The target is a bacterial DUF433 domain-containing protein: MKVTDWKERISIDPNVCHGKPCIKGTRIWVSLIVDNLAFGSSEEEIFEAYPSLTREDIRAALAYAAEMARERYVDIPIKQTA

The starting binder is a 118-residue nanobody (VHH): QVQLVESGGGLVQAGGSLRLSCAASRSDFIFYSMGWYRQAPGKQRELVADIIGLKRTNYADSVKGRFTIARDNAKNTAYLQMNSLKPEDTAVYYCNAILQDDGGRRLWGQGTQVTVSS

Computed backbone of the complex, before any changes:
């Protein structure tokens, strides 16, 4: 998925989800999707819990998160990696 | 408006178990997290356990291994299973949730008393 594809699926509108990044047409924060994936939820578990989401929405959430990580440098201590 | 409704508190002997429930008054809200805080007389309110999304759980050190938080996303309901209860677990237990639709505002339940007798 290209970076421009996530822009078609993610909203940062003050009148939707109070300006927090969310999947268009839903009230689901990008951060909720990323948290679920990071803590071991499968895509199928996510679809069952949040049936308005599609696989493309999950990919868009990950692409958005990757873009945000690229804009910031973080020093990670060698013994604390999680 | 949405409210959190708690149940399951009461009086129990030390070593016993209780299961607290917290149900959202409406099912069309999506919560980022749900959890439980407690407050004993003369003490500050403290986090007991929470669950973010479906699987990310956090527990206070004092309850690890004894308490388990779970969430039924279809019912917008959280459960706190409290096993091996001790007198020091006596407190008012408050359900808490973070509401995505309201910009991340915290909602609190009314509180339910848990009393553990020795």
């Amino acid at each position: 998925m290209k970076v421009t594809d996530w822009k078609e699926r993610i909203s940062i509108d003050p009148n939707v989800c109070h300006g927090k990044p969310c999947i268009k047409g839903t009230r689901i924060w990008v951060s909720l999707i990323v948290d679920n994936l990071a803590f071991g939820s499968s895509e199928e578990e996510i679809f069952e819990a949040y049936p308005s989401l599609t696989r493309e929405d999950i990919r868009a959430a990950l692409a958005y998160a990757a873009e945000m990580a690229r804009e910031r440098y973080v020093d990670i201590p060698i013994k604390q990696t999680a | 408006q949405v409210q959190l409704v708690e149940s399951g508190g009461g009086l129990v002997q030390a070593g016993g178990s209780l299961r607290l429930s917290c149900a959202a008054s409406r099912s069309d809200f999506i919560f980022y997290s749900m959890g439980w805080y407690r407050q004993a007389p003369g003490k500050q309110r403290e986090l007991v356990a929470d669950i973010i999304g479906l699987k990310r759980t956090n527990y206070a050190d004092s309850v690890k291994g004894r308490f388990t938080i779970a969430r039924d996303n279809a019912k917008n309901t959280a459960y706190l299973q409290m096993n091996s209860l001790k007198p020091e677990d006596t407190a008012v237990y408050y359900c808490n949730a973070i509401l995505q639709d309201d910009g991340g505002r915290r909602l609190w339940g009314q509180g339910t008393q848990v009393t553990v007798s020795s």

The target's site combines helical residues (S31, L32, D35, N36, F39, E45, A49) with loop residues (H18, R27, I28, W29, G40, S41, Y50). At the outset, the binder's CDR1 lies against target I28, W29, L32, D35 and Y50, CDR2 runs along the helices, and CDR3 reaches target R27, W29 and L32. Numbering is sequential along each chain, without an antibody scheme.

Every structure and binding effect described here is computed, not measured. Each design makes replacements in the baseline, the best binder so far, and is compared with it.

## Design 1

R56A+Q100M+G104I leaves predicted affinity about the same, and the baseline stays. In CDR2, binder A56 still touches target F39 but loses arginine's salt bridge to target D35. In CDR3, M100 trades a hydrogen bond to the target W29 backbone for contact with target I28, while I104 reaches target H18 and K20. Gains and losses may cancel.

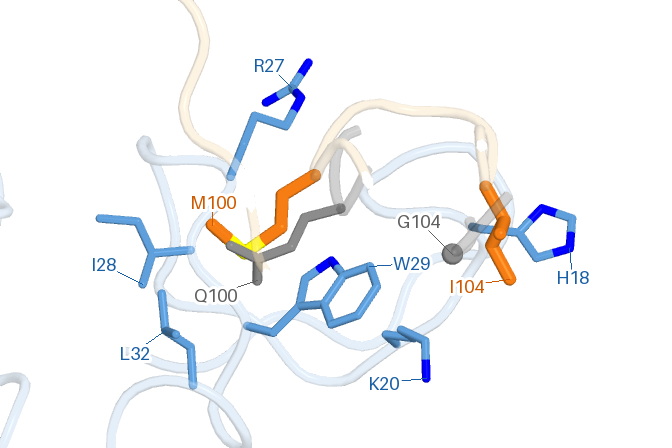
Q100M+G104I near target H18, K20, I28 and W29, with old side chains gray, new ones orange and target residues blue. In every panel, a dashed line is a polar contact in that particular model; the description keeps to bonds found in a majority of the models.

## Design 2

G53P+Q100I underperforms in silico and is dropped. Binder G53 only grazes the target, whereas proline presses against target L32, D35, N36 and F39. However, binder R56 loses its salt bridge, and I100 keeps contact with target W29 without glutamine's hydrogen bond. These polar losses may outweigh the added packing.

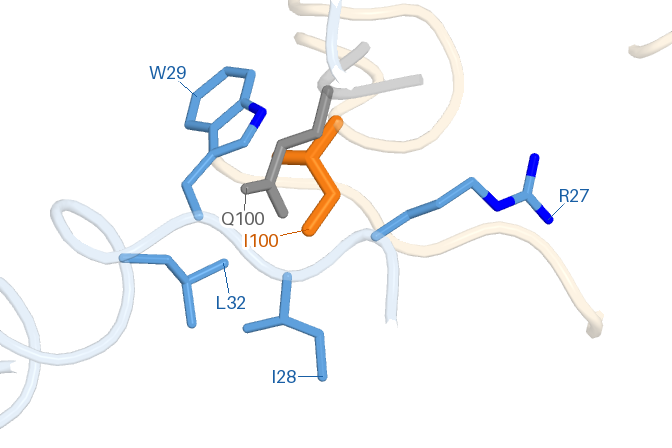
Q100I beside target R27, I28, W29 and L32.

## Design 3

G53A+R56G is predicted to boost binding and becomes the baseline. Binder A53 sets a methyl group against target D35 and N36. G56 gives up the salt bridge to target D35, but binder I52 now meets target F39 and binder L54 meets target Y50. Removing a long side chain while adding a small one may seat CDR2 more snugly, though neither replacement is tested alone.

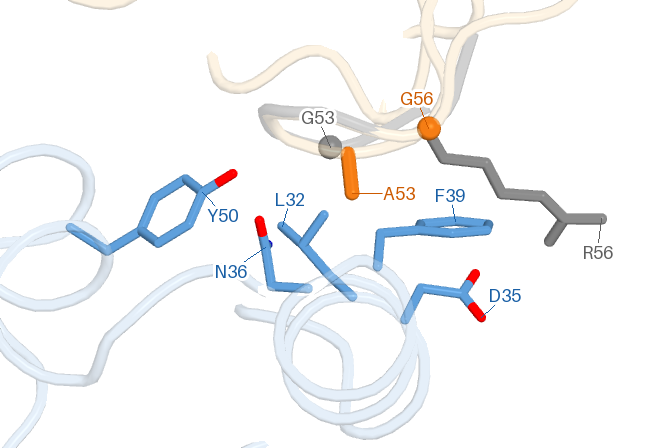
G53A+R56G beside target D35, N36 and F39.

## Design 4

Q100I+G103T is computed to be roughly neutral and is not kept. Binder Q100 hydrogen-bonds to the backbone of target R27 and W29, while isoleucine offers only nonpolar contact, with target W29 and L32. T103, like glycine, merely brushes target H18. A new backbone hydrogen bond between binder D102 and target H18 may compensate.

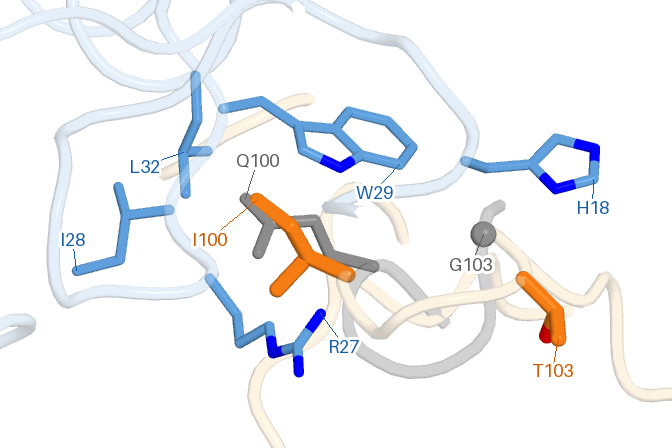
Q100I+G103T near target H18, W29 and L32.

## Design 5

With L54T+G103I, predicted affinity is far lower, and the baseline stands. No reliable complex emerges, so the new contacts are unknown. Binder L54 normally rests against target N36, A49 and Y50, a patch that the shorter, more polar threonine may cover poorly. The added bulk at binder 103 could also be responsible.

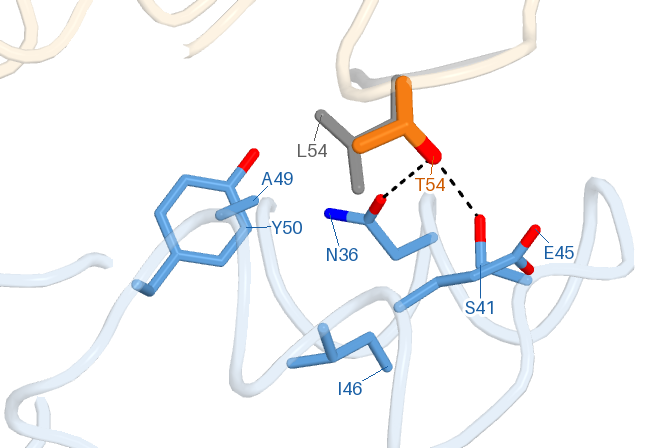
L54T with target N36, A49 and Y50.

## Design 6

K55M+G56S is computed to be strongly unfavorable and is discarded. Its placement on the target is uncertain. Methionine cannot reproduce the salt bridge from binder K55 to target E45, and serine restricts the backbone freedom of binder G56, next to target F39. Either could contribute.

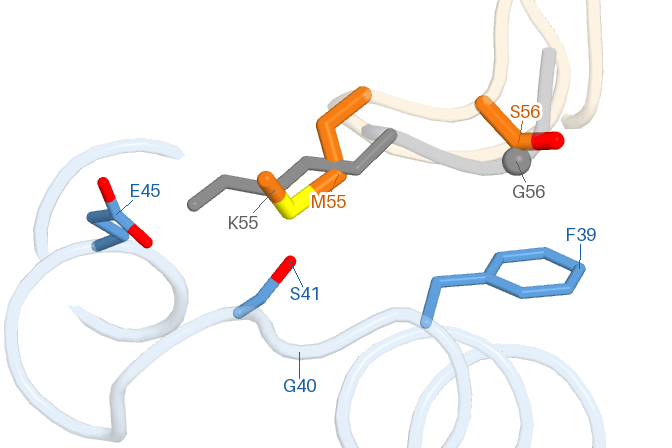
K55M+G56S with target F39, S41 and E45.

## Design 7

A53K+D102Q underperforms badly in silico, yields no dependable binding geometry and is set aside. Binder A53 sits directly against target D35 and N36, where lysine may be too long despite its complementary charge. D102Q also removes a negative charge from a binder residue that skims target H18.

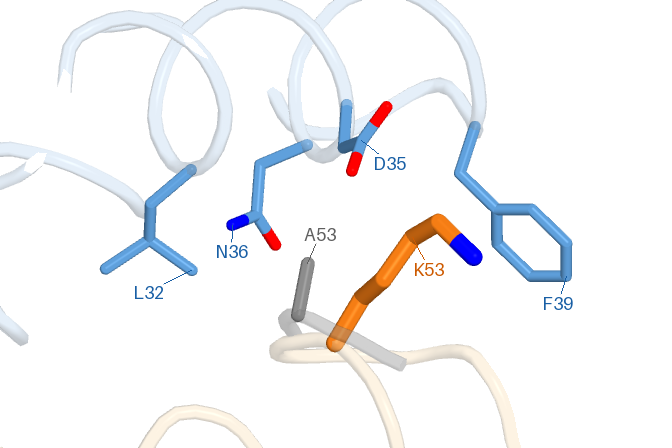
A53K with target L32, D35, N36 and F39.

## Design 8

For A53G+G56L, predicted affinity is much lower, so the baseline holds. Binder L56 gains contact with target D35 and F39, but G53 loses alanine's packing. Binder I52 also leaves target F39, and binder L54 leaves target Y50. This undoes contacts gained in design 3, suggesting that it matters where CDR2 carries its bulk.

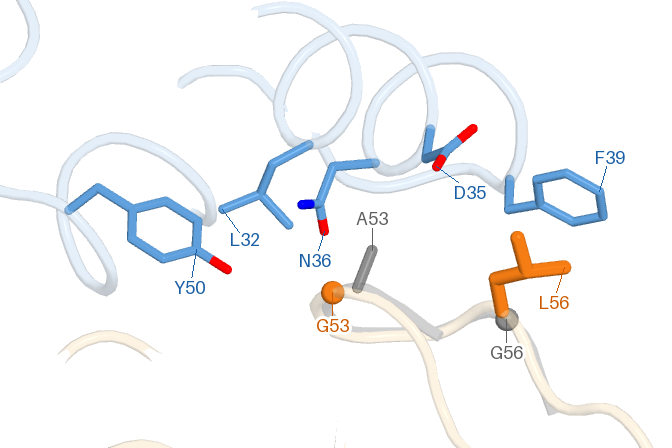
A53G+G56L beside target D35, N36 and F39.

## Design 9

Q100M+G103S performs about as well as the baseline in silico and is not adopted. Binder M100 lies against target W29 and L32 without glutamine's hydrogen bonds. S103 adds a backbone-mediated hydrogen bond to target H18, and binder D102 bonds to the target C17 backbone. As in design 4, CDR3 appears to exchange comparable interactions.

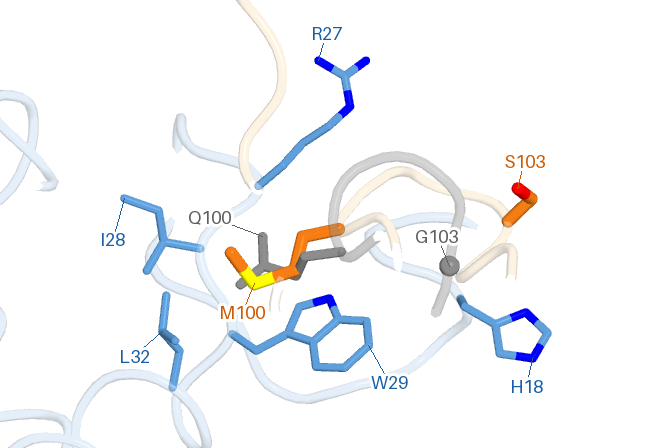
Q100M+G103S near target H18, W29 and L32.

## Design 10

I30R+G103S is predicted to diminish binding and is rejected. In CDR1, binder I30 makes a hydrophobic contact with target I28, whereas arginine only grazes target A49. S103 touches target H18, and binder Q100 loses its hydrogen bond to target W29. Since G103S appears in a neutral design, I30R is the likelier cause.

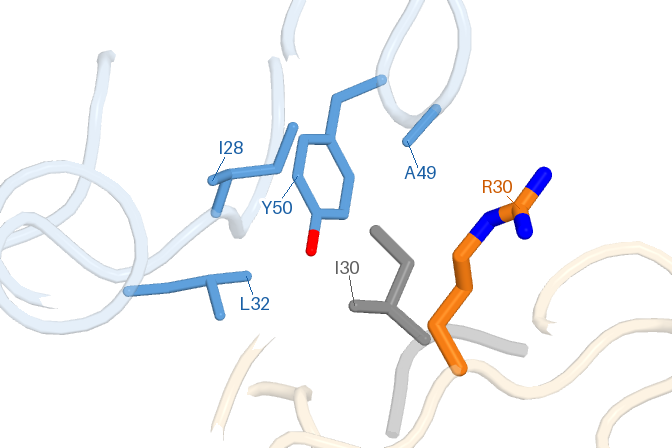
I30R near target I28, A49 and Y50.

## Design 11

I30Y+L54I is computed to be highly unfavorable and goes no further. Binder Y30 extends beyond target I28 to Y50 and P51, and I54 adds target E45 and I46 to leucine's contacts. Meanwhile, binder Y32 loses target S31, and binder A53 loses target D35. The larger ring or the branching near the backbone may unsettle neighboring residues.

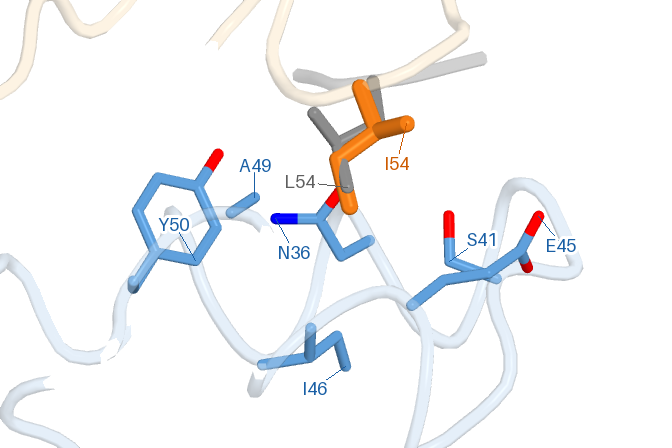
L54I among target N36, E45, I46, A49 and Y50.

## Design 12

Predicted affinity is lower with G56L+Q100I, and the baseline is retained. Binder L56 leans on target F39 while binder I52 loses that contact, as in design 8, so leucine may displace a useful neighbor. I100 contacts target I28, W29 and L32 and bonds to W29 through the backbone, but glutamine's bond to target R27 is gone.

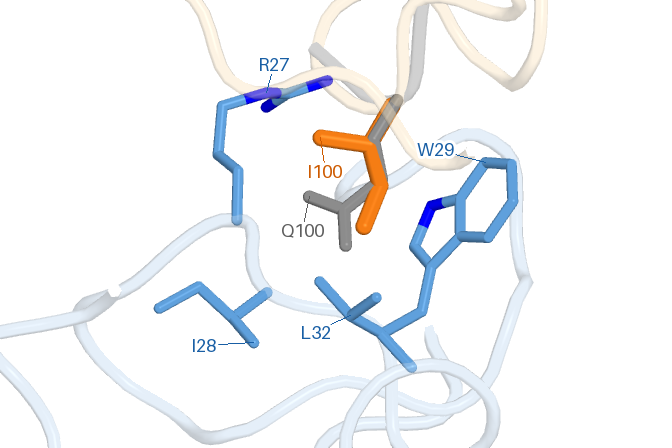
Q100I beside target R27, I28, W29 and L32.

## Design 13

A53P+Q100I+G103D is predicted to diminish binding sharply and is dropped. Without a trustworthy complex, the cause stays open. Proline constrains CDR2 where binder A53 meets target D35 and N36, I100 removes hydrogen-bonding groups, and D103 adds a further negative charge after binder D101 and D102.

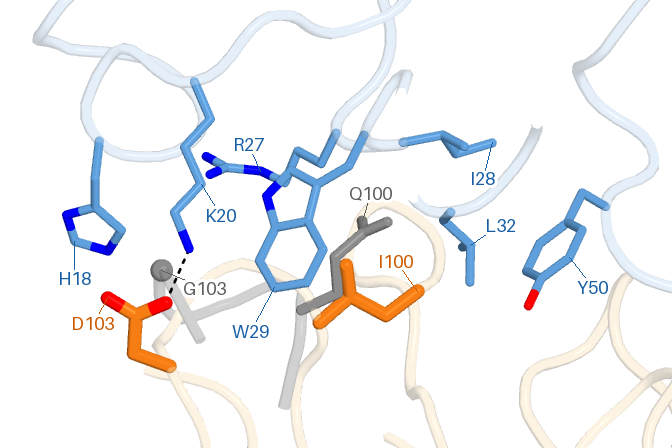
Q100I+G103D with target H18, K20, R27 and W29.

## Design 14

I98L+L99D+Q100I outperforms the baseline in silico and replaces it. Binder 98 and 99 make no persistent target contact before or after, and I100 retains only packing against target W29. The visible gain is in CDR1, where binder Y32 forms hydrogen bonds to the side chain and backbone of target S31. Earlier designs with Q100I show no benefit, so the other replacements may help indirectly by reshaping CDR3.

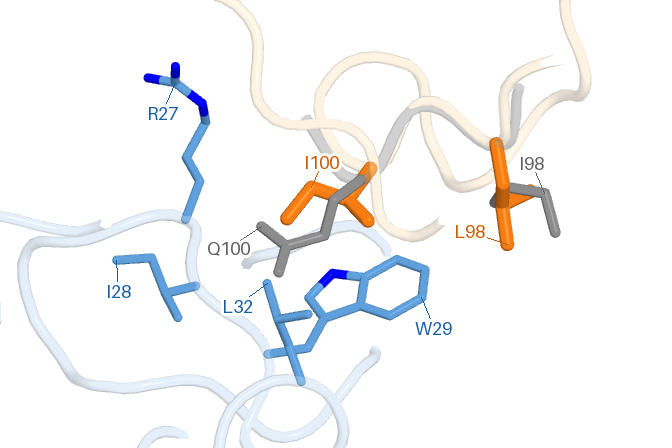
I98L+Q100I with target R27, I28, W29 and L32.

## Design 15

D101Y+G103N is computed to be unfavorable and is not carried forward. Binder D101 forms a salt bridge with target R27. With tyrosine there, the nanobody shifts, and Y101 contacts target W29, S31, L32 and D35. Binder Y32 loses its hold on target W29 and S31, so the tyrosines may compete for one surface. N103 also loses glycine's backbone hydrogen bond to target H18.

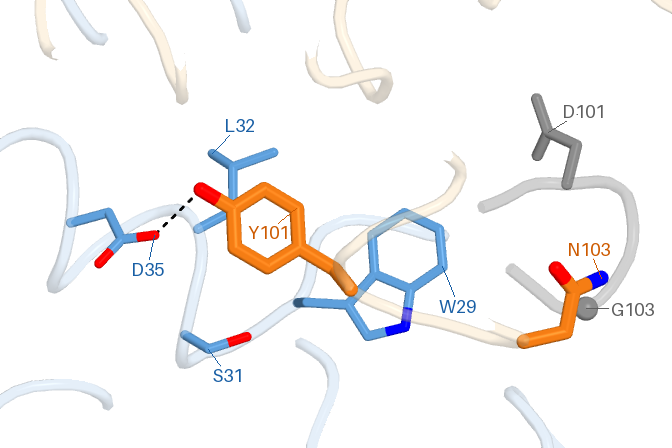
D101Y+G103N near target W29, S31, L32 and D35, with the old binder overlaid on the new pose.

## Design 16

With F29S+G103T, predicted affinity is higher, making this the baseline. Binder 29 has no lasting target contact as either phenylalanine or serine. T103 only brushes target H18, and the backbone hydrogen bond to that histidine passes from binder 103 to D102. These contacts do not explain the gain, which may involve loop shape.

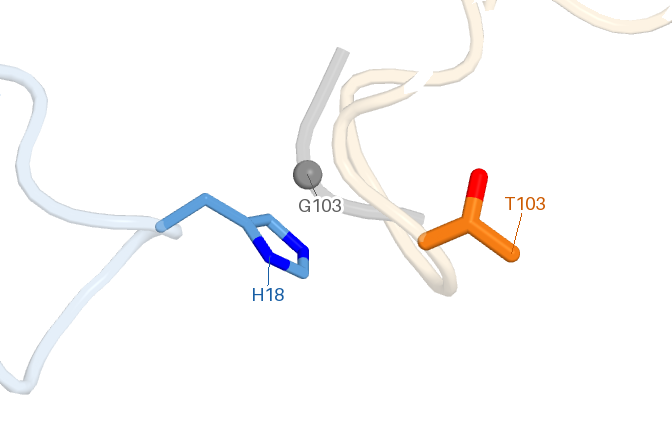
G103T beside target H18.

## Design 17

L54I+G56Y underperforms in silico, leaving the baseline in place. Binder I54 keeps the backbone hydrogen bond to target N36 and spreads onto target E45, I46 and Y50, while Y56 rests against target F39. As in design 11, binder A53 loses target D35, suggesting that isoleucine nudges CDR2 out of place, although tyrosine may share the cost.

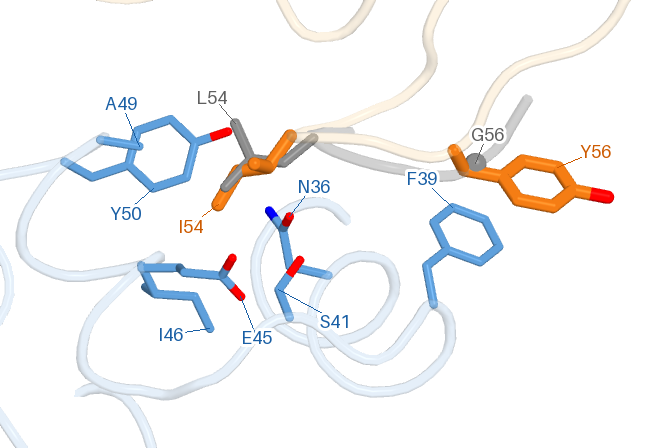
L54I+G56Y among target N36, F39, E45, I46 and Y50.

## The resulting binder

The best design overall is design 16: QVQLVESGGGLVQAGGSLRLSCAASRSDSIFYSMGWYRQAPGKQRELVADIIALKGTNYADSVKGRFTIARDNAKNTAYLQMNSLKPEDTAVYYCNALDIDDTGRRLWGQGTQVTVSS

It carries F29S+G53A+R56G+I98L+L99D+Q100I+G103T. Its predicted affinity is far higher than the starting nanobody's, and its interface is modelled with confidence.

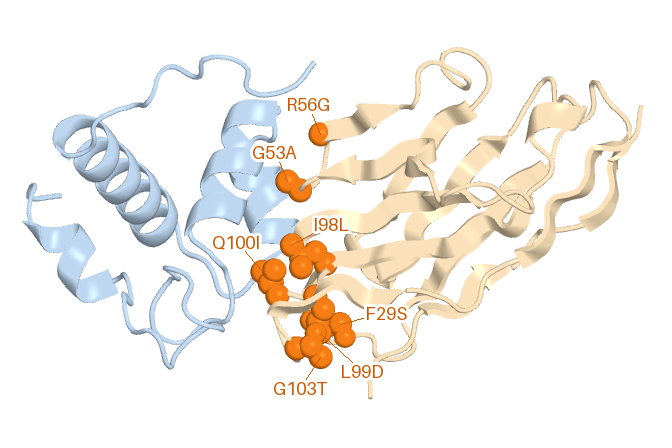
The final complex, with the target pale blue, the binder pale orange and side chains that differ from the start as orange spheres.

## What the target wants

In CDR1, the predictions favor aliphatic I30 against target R27 and I28, and Y32, whose ring covers target W29 and L32 while the residue hydrogen-bonds to target S31 and D35.

In CDR2, they favor hydrophobic I52 on target F39, small A53 against target D35 and N36, L54 against target N36 and A49, positive K55 opposite target E45, and glycine at binder 56.

In CDR3, they favor acidic D101 opposite target R27, with binder 101, 102 and 104 making backbone-mediated hydrogen bonds to target H18. Binder 100 is more permissive, with glutamine, methionine and isoleucine all able to lie against target W29. Replacements away from the contact surface also merit testing.

Because replacements come in groups, the warnings are provisional. The predictions disfavor arginine or tyrosine at binder 30, proline or lysine at 53, threonine or isoleucine at 54, bulk at 56, and losing the charge at 55 or 101. They also disfavor extra packing that costs a neighboring residue its established contacts.